Biochemist: A phenylalanine sits on a strand of our target, a DUF424 family protein, in a site that mixes greasy and acidic side chains. The binder is a nanobody, and both chains are numbered sequentially, with no antibody scheme.

Target: MSKQKEMYIKEHNLDSGLMVAVCDTELVGKCFVDGELKLEITEGFYKGEEVTEREVIASLKLATIANLVGKRAIKCAVDNNFIADANVIFVDGVPHAQMVKF

Starting nanobody: QVQLVESGGGLVQAGGSLRLSCTASGRTSRIYQMAWFRQAPGKEREFLATVSWSSGRTYYMDSVKGRFTISRDKGKNTVYLQMDSLKPEDTAVYYCTATVLDRLSNPYWGQGTQVTVSS

The two are predicted to dock like this:
Amino acid sequence: MSKQKEMYIKEHNLDSGLMVAVCDTELVGKCFVDGELKLEITEGFYKGEEVTEREVIASLKLATIANLVGKRAIKCAVDNNFIADANVIFVDGVPHAQMVKF
Amino acid sequence: QVQLVESGGGLVQAGGSLRLSCTASGRTSRIYQMAWFRQAPGKEREFLATVSWSSGRTYYMDSVKGRFTISRDKGKNTVYLQMDSLKPEDTAVYYCTATVLDRLSNPYWGQGTQVTVSS
């Protein structure tokens, strides 16, 4: 594994299917606020396995829901057509999006 | 519930400048951010820039950073795109969007304004 920080992925099994939480590794434990929106990157929700981009793509193909936070996580999802660029919001400069499949 | 009307498009020569405006009306109290996109004929839609409504913080794609400036006037419910050093490849329909707090993943869209940059 590279010494460069990458992404965390944590899987959550729901009745409706697989939900994954993906964040850039350096964001875990941080909280961002812009107006009425608060983006809190908790370990319980986001800190799972440290993964490569390929592993994120594989998990996103299987997931029915994903919560994505950070420049690398969002770029990965947009570049691979899991989310549209129009679905991305910025909270205190941090990009965030939710993917929902049907 | 939010209507967006873009204006300020037109024909401009390469190297010139143009300022686009987009005014929001309707239920505007919940706007969280506004953004500009463009789409050239036969090309995929391209995100350009966004501004947070509360904080005024901006974000730009590298392709336009340094040439385009997004700004907002909360009192007029209006977002602007100042476009400088225009190139023929900037020719496109320009769209504004508004993201509202109760609908974060699906912004409202305007009808677009044509910008044509001649060489």

How do they meet?

Structural biologist: Every structure and binding outcome here comes from computation rather than experiment. That phenylalanine, target F90, lies against binder Y32, T50 and Y59, while binder Y32 and Q33 hydrogen-bond to its backbone. CDR2 faces target D34 and D92, CDR3 covers target L37 and I89, and the framework meets target D85 and A86.

Biochemist: What does T50->A + S55->K do in the binder's CDR2?

Structural biologist: T50 rests on target F90, and S55 hydrogen-bonds to target D34. The pair is expected to help, so it becomes the parent, the design that further steps build on. A50 still touches target F90. K55 bonds to target D34 through its own backbone, hydrogen-bonds to the backbone of target V33 and forms a salt bridge with target D92. A long, positive side chain plausibly suits this acidic patch, though either substitution could contribute.

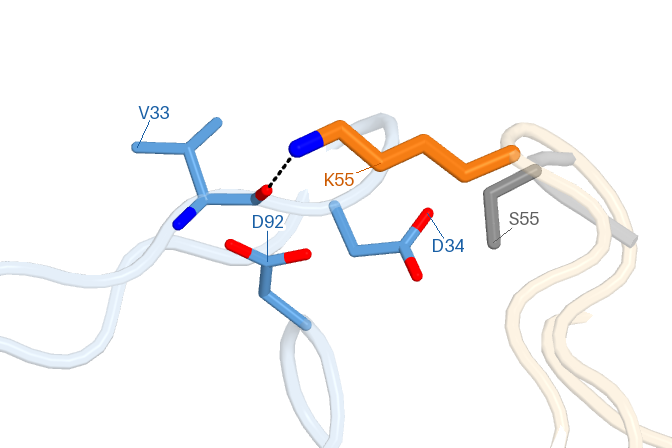
S55->K is shown with the old side chain gray, the new one orange and target V33, D34 and D92 blue. In every panel, a dashed line is a polar contact in that particular model; only those that persist from model to model count as bonds in the text.

Biochemist: And R57->S, close by?

Structural biologist: R57 touches target G93 and holds target D92 by a salt bridge and a bond to its backbone. Shortening it is expected to help, and S57 is carried forward. Serine hydrogen-bonds to target D92, which binder K55 now also lies against. Binder Y59 reaches target P95, and binder D62 pairs with target K71. Removing bulk probably lets the neighbors settle closer.

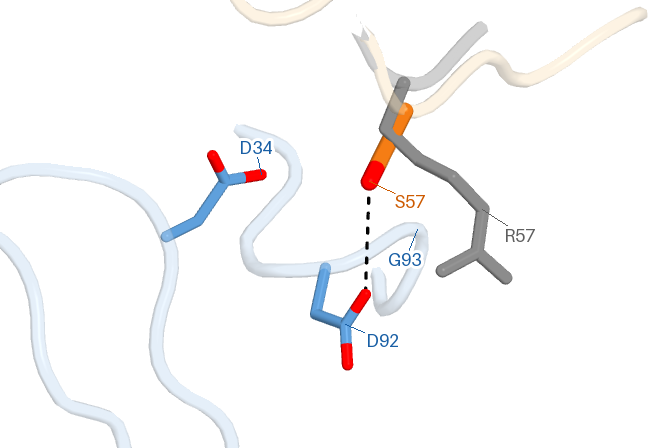
R57->S appears beside target D34, D92 and G93.

Biochemist: What about N106->D in CDR3?

Structural biologist: N106 has no lasting contact with the target. The substitution is expected to make little difference, so the parent stays. Aspartate finds no partner either.

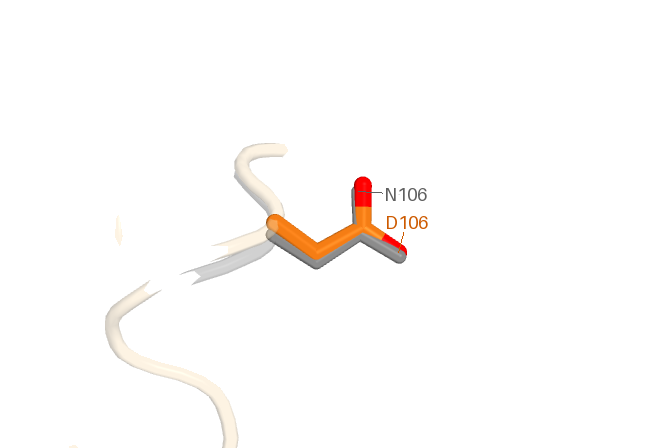
N106->D is shown with no target residue near enough to draw.

Biochemist: How does K55->R + L104->I fare?

Structural biologist: K55 spans target V33, D34 and D92, while L104 lies across target L37 and I89. This step is expected to hurt badly. Arginine keeps the salt bridge, but isoleucine loses target L37. Binder Q33 also lets go of target V88 and I89, and binder S57 loses its hydrogen bond. Isoleucine's earlier branch may fit poorly, but arginine could share the blame.

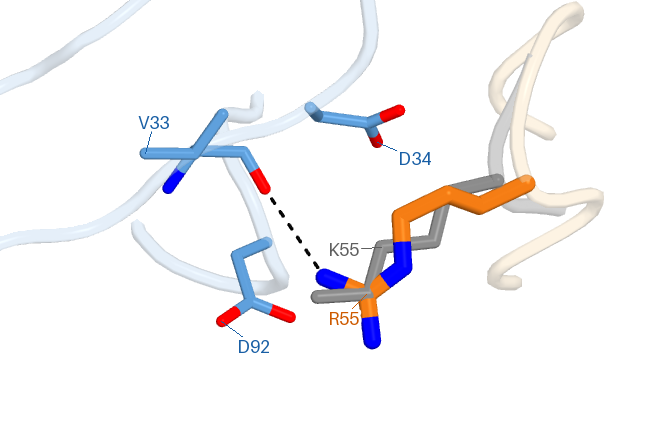
K55->R is drawn with target V33, D34 and D92.

Biochemist: What happens with R30->Y in CDR1?

Structural biologist: R30 forms a salt bridge with target E36, and replacing it is expected to hurt. Tyrosine makes no stable contact, so the lost charge pair is the likely cost.

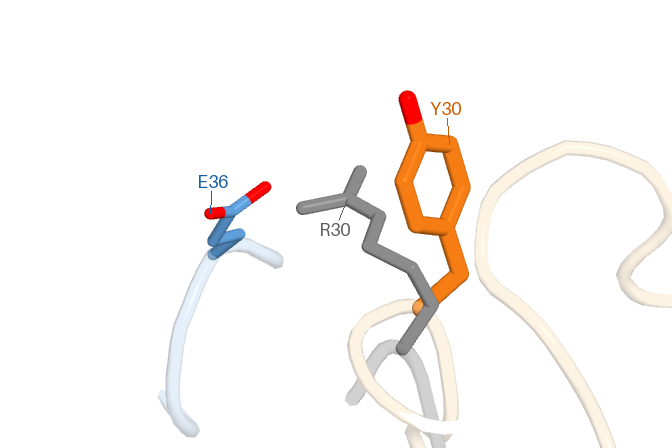
R30->Y is seen near target E36.

Biochemist: And R30->V + Q33->L?

Structural biologist: R30 has that salt bridge, while Q33 touches target I89 and bonds to the backbone of target V88 and F90. Together these are expected to hurt severely. No reliable binding arrangement emerges, perhaps because neither hydrocarbon side chain can replace those polar links.

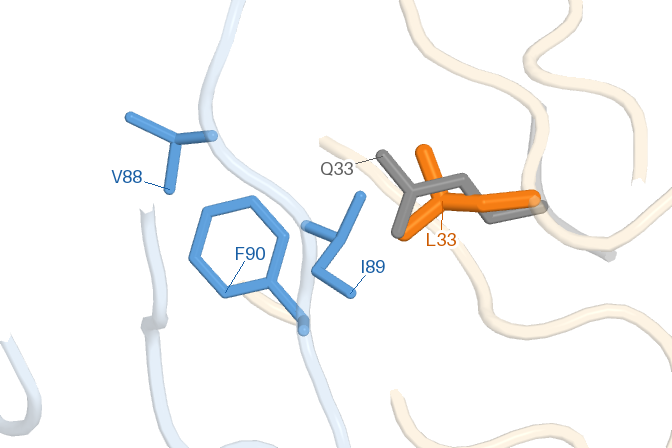
Q33->L is overlaid on the parent's pose beside target V88, I89 and F90.

Biochemist: What of T99->V + L104->P in CDR3?

Structural biologist: T99 only grazes target I89, whereas L104 sits against target L37 and I89. The combination is expected to hurt greatly, and the nanobody cannot be placed with confidence. Proline may remove packing or distort the loop, though this step does not separate it from the valine.

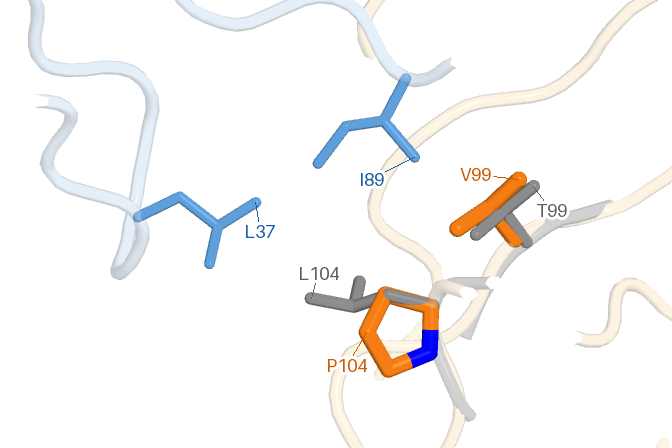
T99->V + L104->P appears with target L37 and I89.

Biochemist: How about S105->Q?

Structural biologist: S105 uses its backbone to hydrogen-bond to target N87. Glutamine is expected to hurt. That bond survives, but binder Q33 loses its bond to target V88, so the longer side chain may shift the fit nearby.

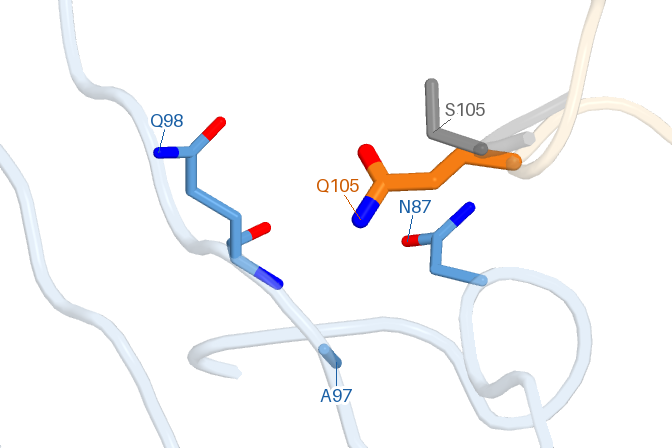
S105->Q is drawn near target N87, A97 and Q98.

Biochemist: Back in CDR2, what does S52->R + S57->K do?

Structural biologist: These serines hydrogen-bond to target D34 and D92, respectively. The step is expected to hurt a great deal, leaving no dependable model of the complex. Although the new charges complement the aspartates, there may be too little room for such long side chains.

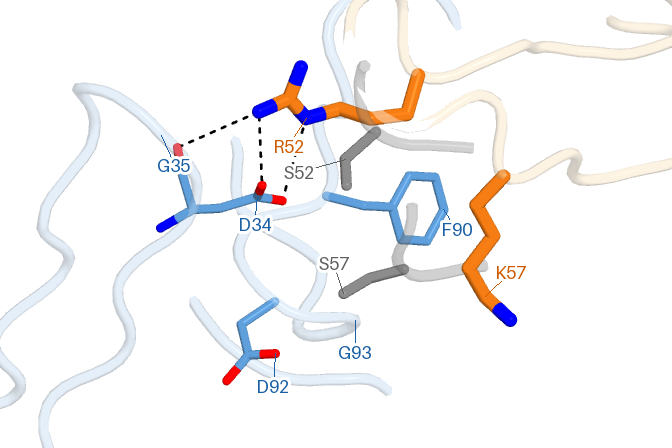
S52->R + S57->K is shown among target D34, F90 and D92.

Biochemist: And Y59->V + P107->M?

Structural biologist: Y59 in CDR2 covers target F90 and P95, and P107 in CDR3 touches target A86. This pair is expected to hurt badly, and its placement is uncertain. Valine may be too short to replace the ring, or methionine may unsettle CDR3.

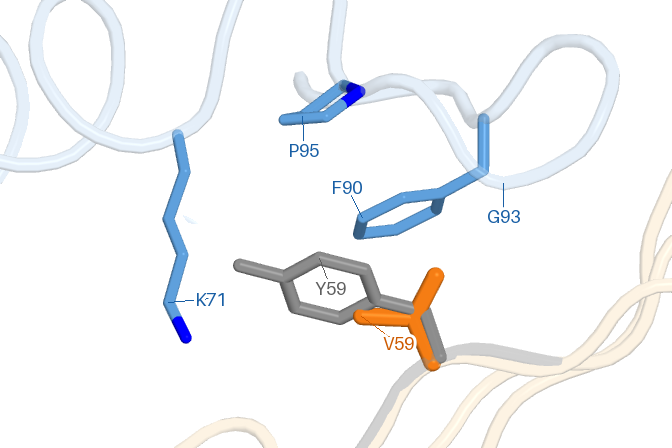
Y59->V is overlaid on the parent's pose near target K71, F90 and P95.

Biochemist: What about Y59->F alone?

Structural biologist: Y59 lies on target F90 and P95, and removing its hydroxyl is expected to be about neutral, so the parent stands. Phenylalanine keeps both contacts and adds target K71, suggesting that the ring does most of the work.

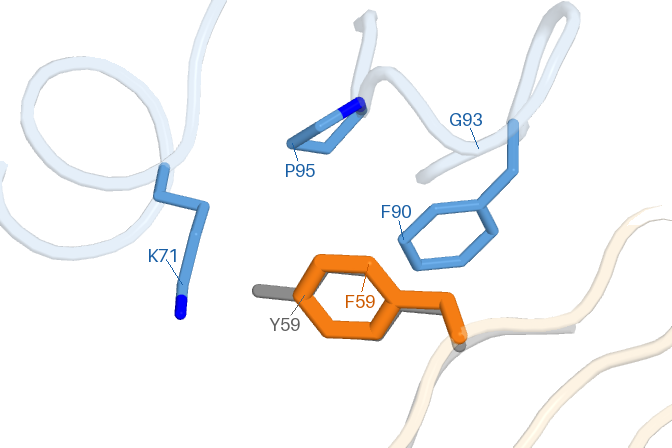
Y59->F appears beside target K71, F90 and P95.

Biochemist: And L104->P by itself?

Structural biologist: L104 bridges target L37 and I89. Proline alone is expected to hurt severely. It merely brushes target A86, N87 and I89, while binder L101 loses target E36 and binder W109 loses target A86. Leucine's reach and shape seem important for seating this loop.

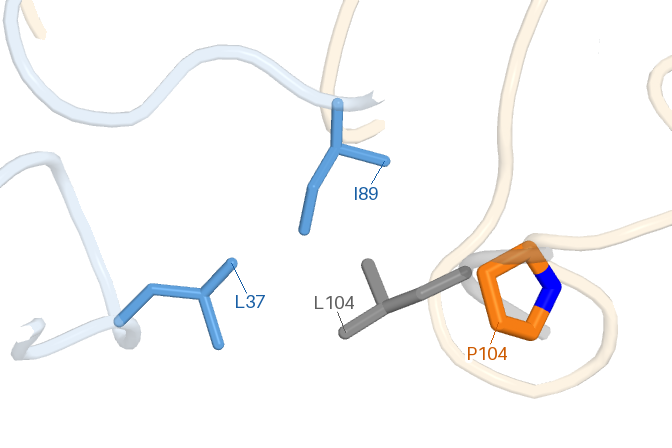
L104->P is drawn with target L37 and I89.

Biochemist: What comes of V100->T + S105->P?

Structural biologist: V100 has no persistent target contact, and S105 has its backbone bond to target N87. This step is expected to help and gives the new parent. T100 still has no partner, but P105 trades the hydrogen bond for packing against target N87 and I89. Binder Y32 also takes over from binder Q33 in touching target I89. Proline may add a snug surface and stiffen the loop, although an indirect effect of threonine remains possible.

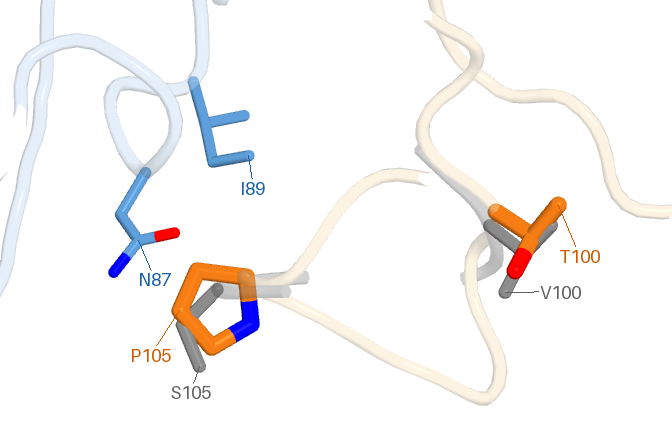
V100->T + S105->P is shown with target N87 and I89.

Biochemist: How does K55->S + P105->T compare?

Structural biologist: K55 engages target V33, D34 and D92, and P105 rests on target N87 and I89. Replacing both is expected to hurt greatly. Serine offers only a hydrogen bond to target D34, and threonine only a backbone bond to target N87. Binder S57 loses target D92 and binder Q33 loses target V88, though binder Y59 gains target G93. Giving up the salt bridge and packing together probably explains the drop.

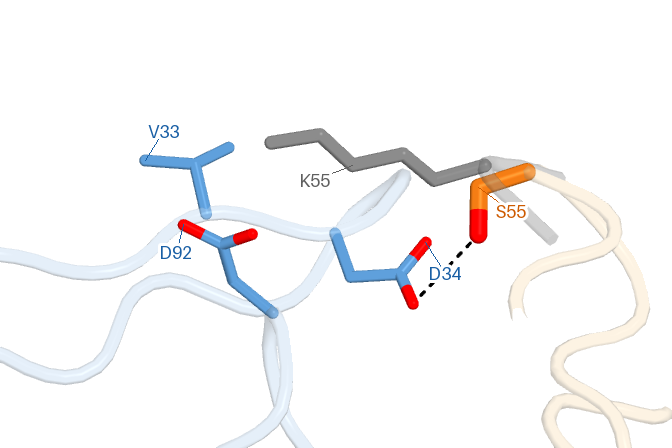
K55->S appears near target V33, D34 and D92.

Biochemist: What about Y32->H + S57->T?

Structural biologist: Y32 in CDR1 touches target D34, L37 and I89 and bonds to the backbone of target F90, while S57 bonds to target D92. Little change is expected, and the parent is kept. Histidine preserves everything except the contact with target I89, and threonine keeps serine's bond. A polar ring and a small hydroxyl side chain appear adequate.

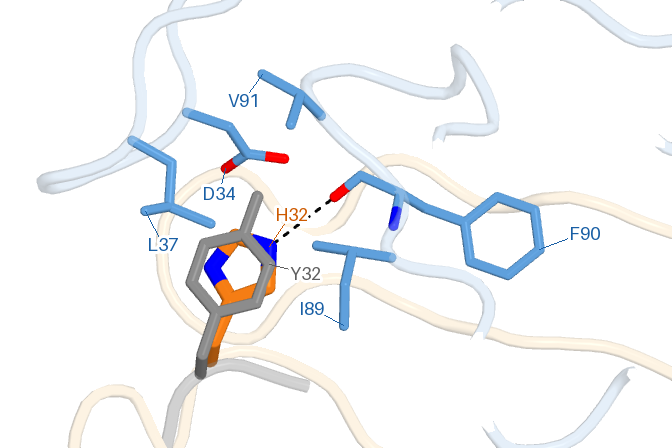
Y32->H is drawn among target D34, L37, I89 and F90.

Biochemist: And S52->Y?

Structural biologist: S52 hydrogen-bonds to target D34. Tyrosine is expected to hurt badly, with no trustworthy bound arrangement. It also has a hydroxyl, but carries it on a large ring that probably cannot fit.

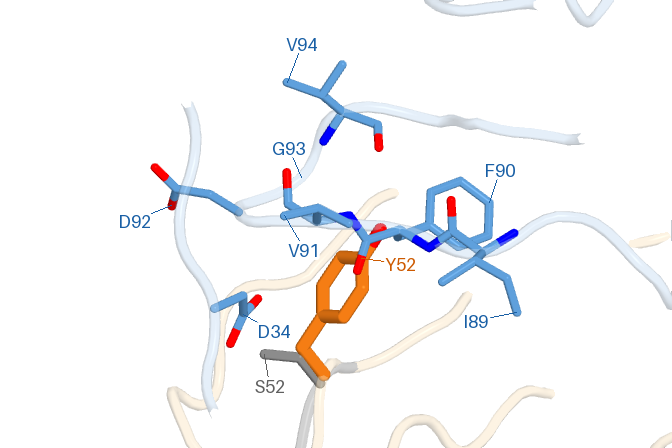
S52->Y is overlaid on the parent's pose beside target D34, F90 and D92.

Biochemist: What does Y32->E + P107->V do?

Structural biologist: Y32 sits among target D34, L37, I89 and F90, and P107 meets target A86. These substitutions are expected to hurt severely, and the complex is too uncertain to assign contacts. Glutamate removes the ring and may repel target D34 and E36, but the lost proline could matter too.

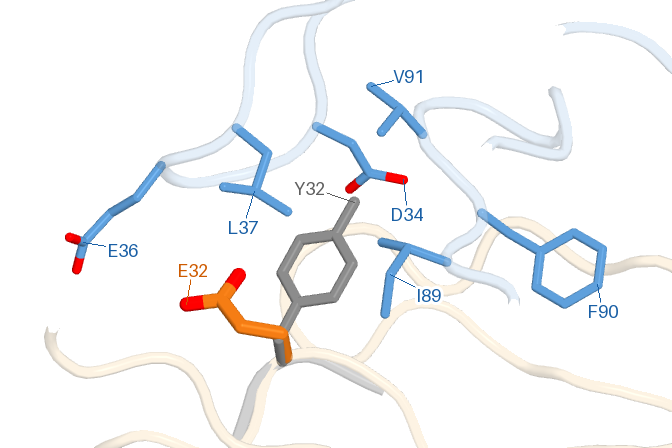
Y32->E is overlaid on the parent's pose near target D34, E36, L37 and F90.

Biochemist: How about S54->A + S57->T?

Structural biologist: S54 skims target D34 and G35, while S57 bonds to target D92. The pair is expected to neither help nor hurt, so the parent remains. Alanine just brushes target G35, and threonine touches target D92 without the hydrogen bond, which suggests that this bond is dispensable.

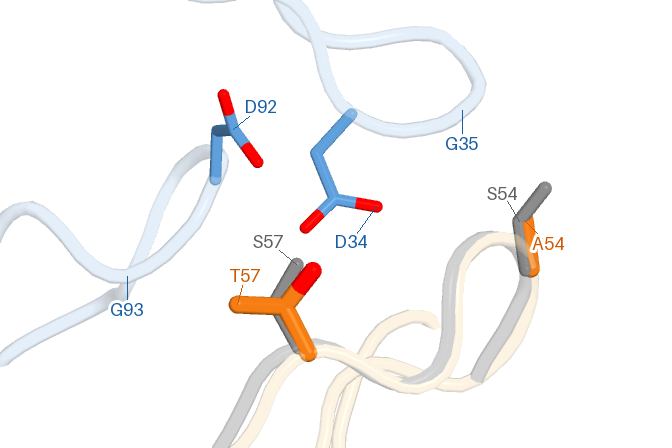
S54->A + S57->T is shown with target D34, G35 and D92.

Biochemist: And S52->N + Y59->W?

Structural biologist: S52 bonds to target D34, and Y59 covers target F90 and P95. Enlarging both is expected to hurt a great deal. Asparagine keeps the bond, and tryptophan keeps target F90 but swaps target P95 for G93. Binder Y32 loses target I89, and binder K55 loses its backbone bond to target D34 and its packing against target D92. Extra bulk at either position may push the neighbors away.

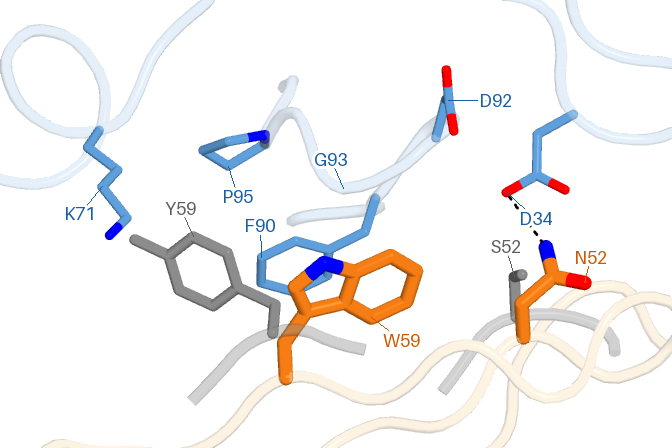
S52->N + Y59->W appears among target D34, F90, G93 and P95.

Biochemist: Which design comes out best overall?

Structural biologist: The one carrying T50->A + S55->K + R57->S + V100->T + S105->P. It is predicted to bind far better than the start, with a confidently modelled interface.

Final nanobody: QVQLVESGGGLVQAGGSLRLSCTASGRTSRIYQMAWFRQAPGKEREFLAAVSWSKGSTYYMDSVKGRFTISRDKGKNTVYLQMDSLKPEDTAVYYCTATTLDRLPNPYWGQGTQVTVSS

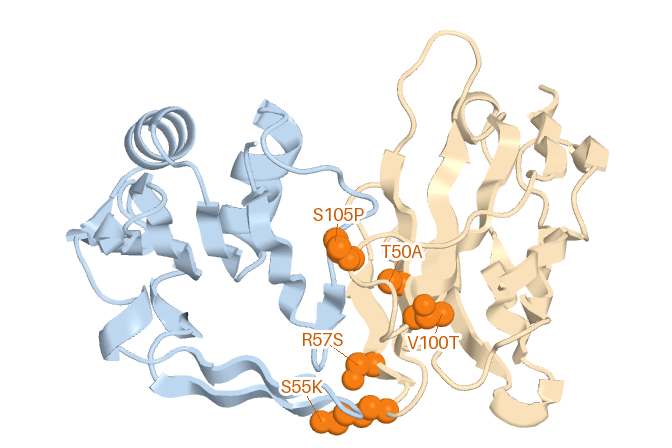
The whole final complex shows the target in pale blue, the binder in pale orange and the side chains that differ from the start as orange spheres.

Biochemist: So what does this target want from a binder?

Structural biologist: The predictions favor close packing around target F90, I89 and L37. On the binder, that means a ring that can hydrogen-bond at 32, tyrosine or phenylalanine at 59, and leucine at 104. The best design also has A50, Q33 bonding to the target's backbone, P107 on target A86, and P105, whose benefit is seen only alongside T100.

For the acidic rim, they favor binder R30 facing target E36 and binder K55 between target D34 and D92, with small side chains at binder 52 and 57. The framework adds salt bridges from R45 to target D85 and from D62 to target K71, though neither is varied.

They argue against bulk at binder 52, proline at 104 and glutamine at 105 and, less certainly because the evidence comes from pairs, against an acid at 32 or leucine at 33. Positive charge seems useful only where it fits: at binder 57, serine is predicted to do better than an arginine that makes a salt bridge.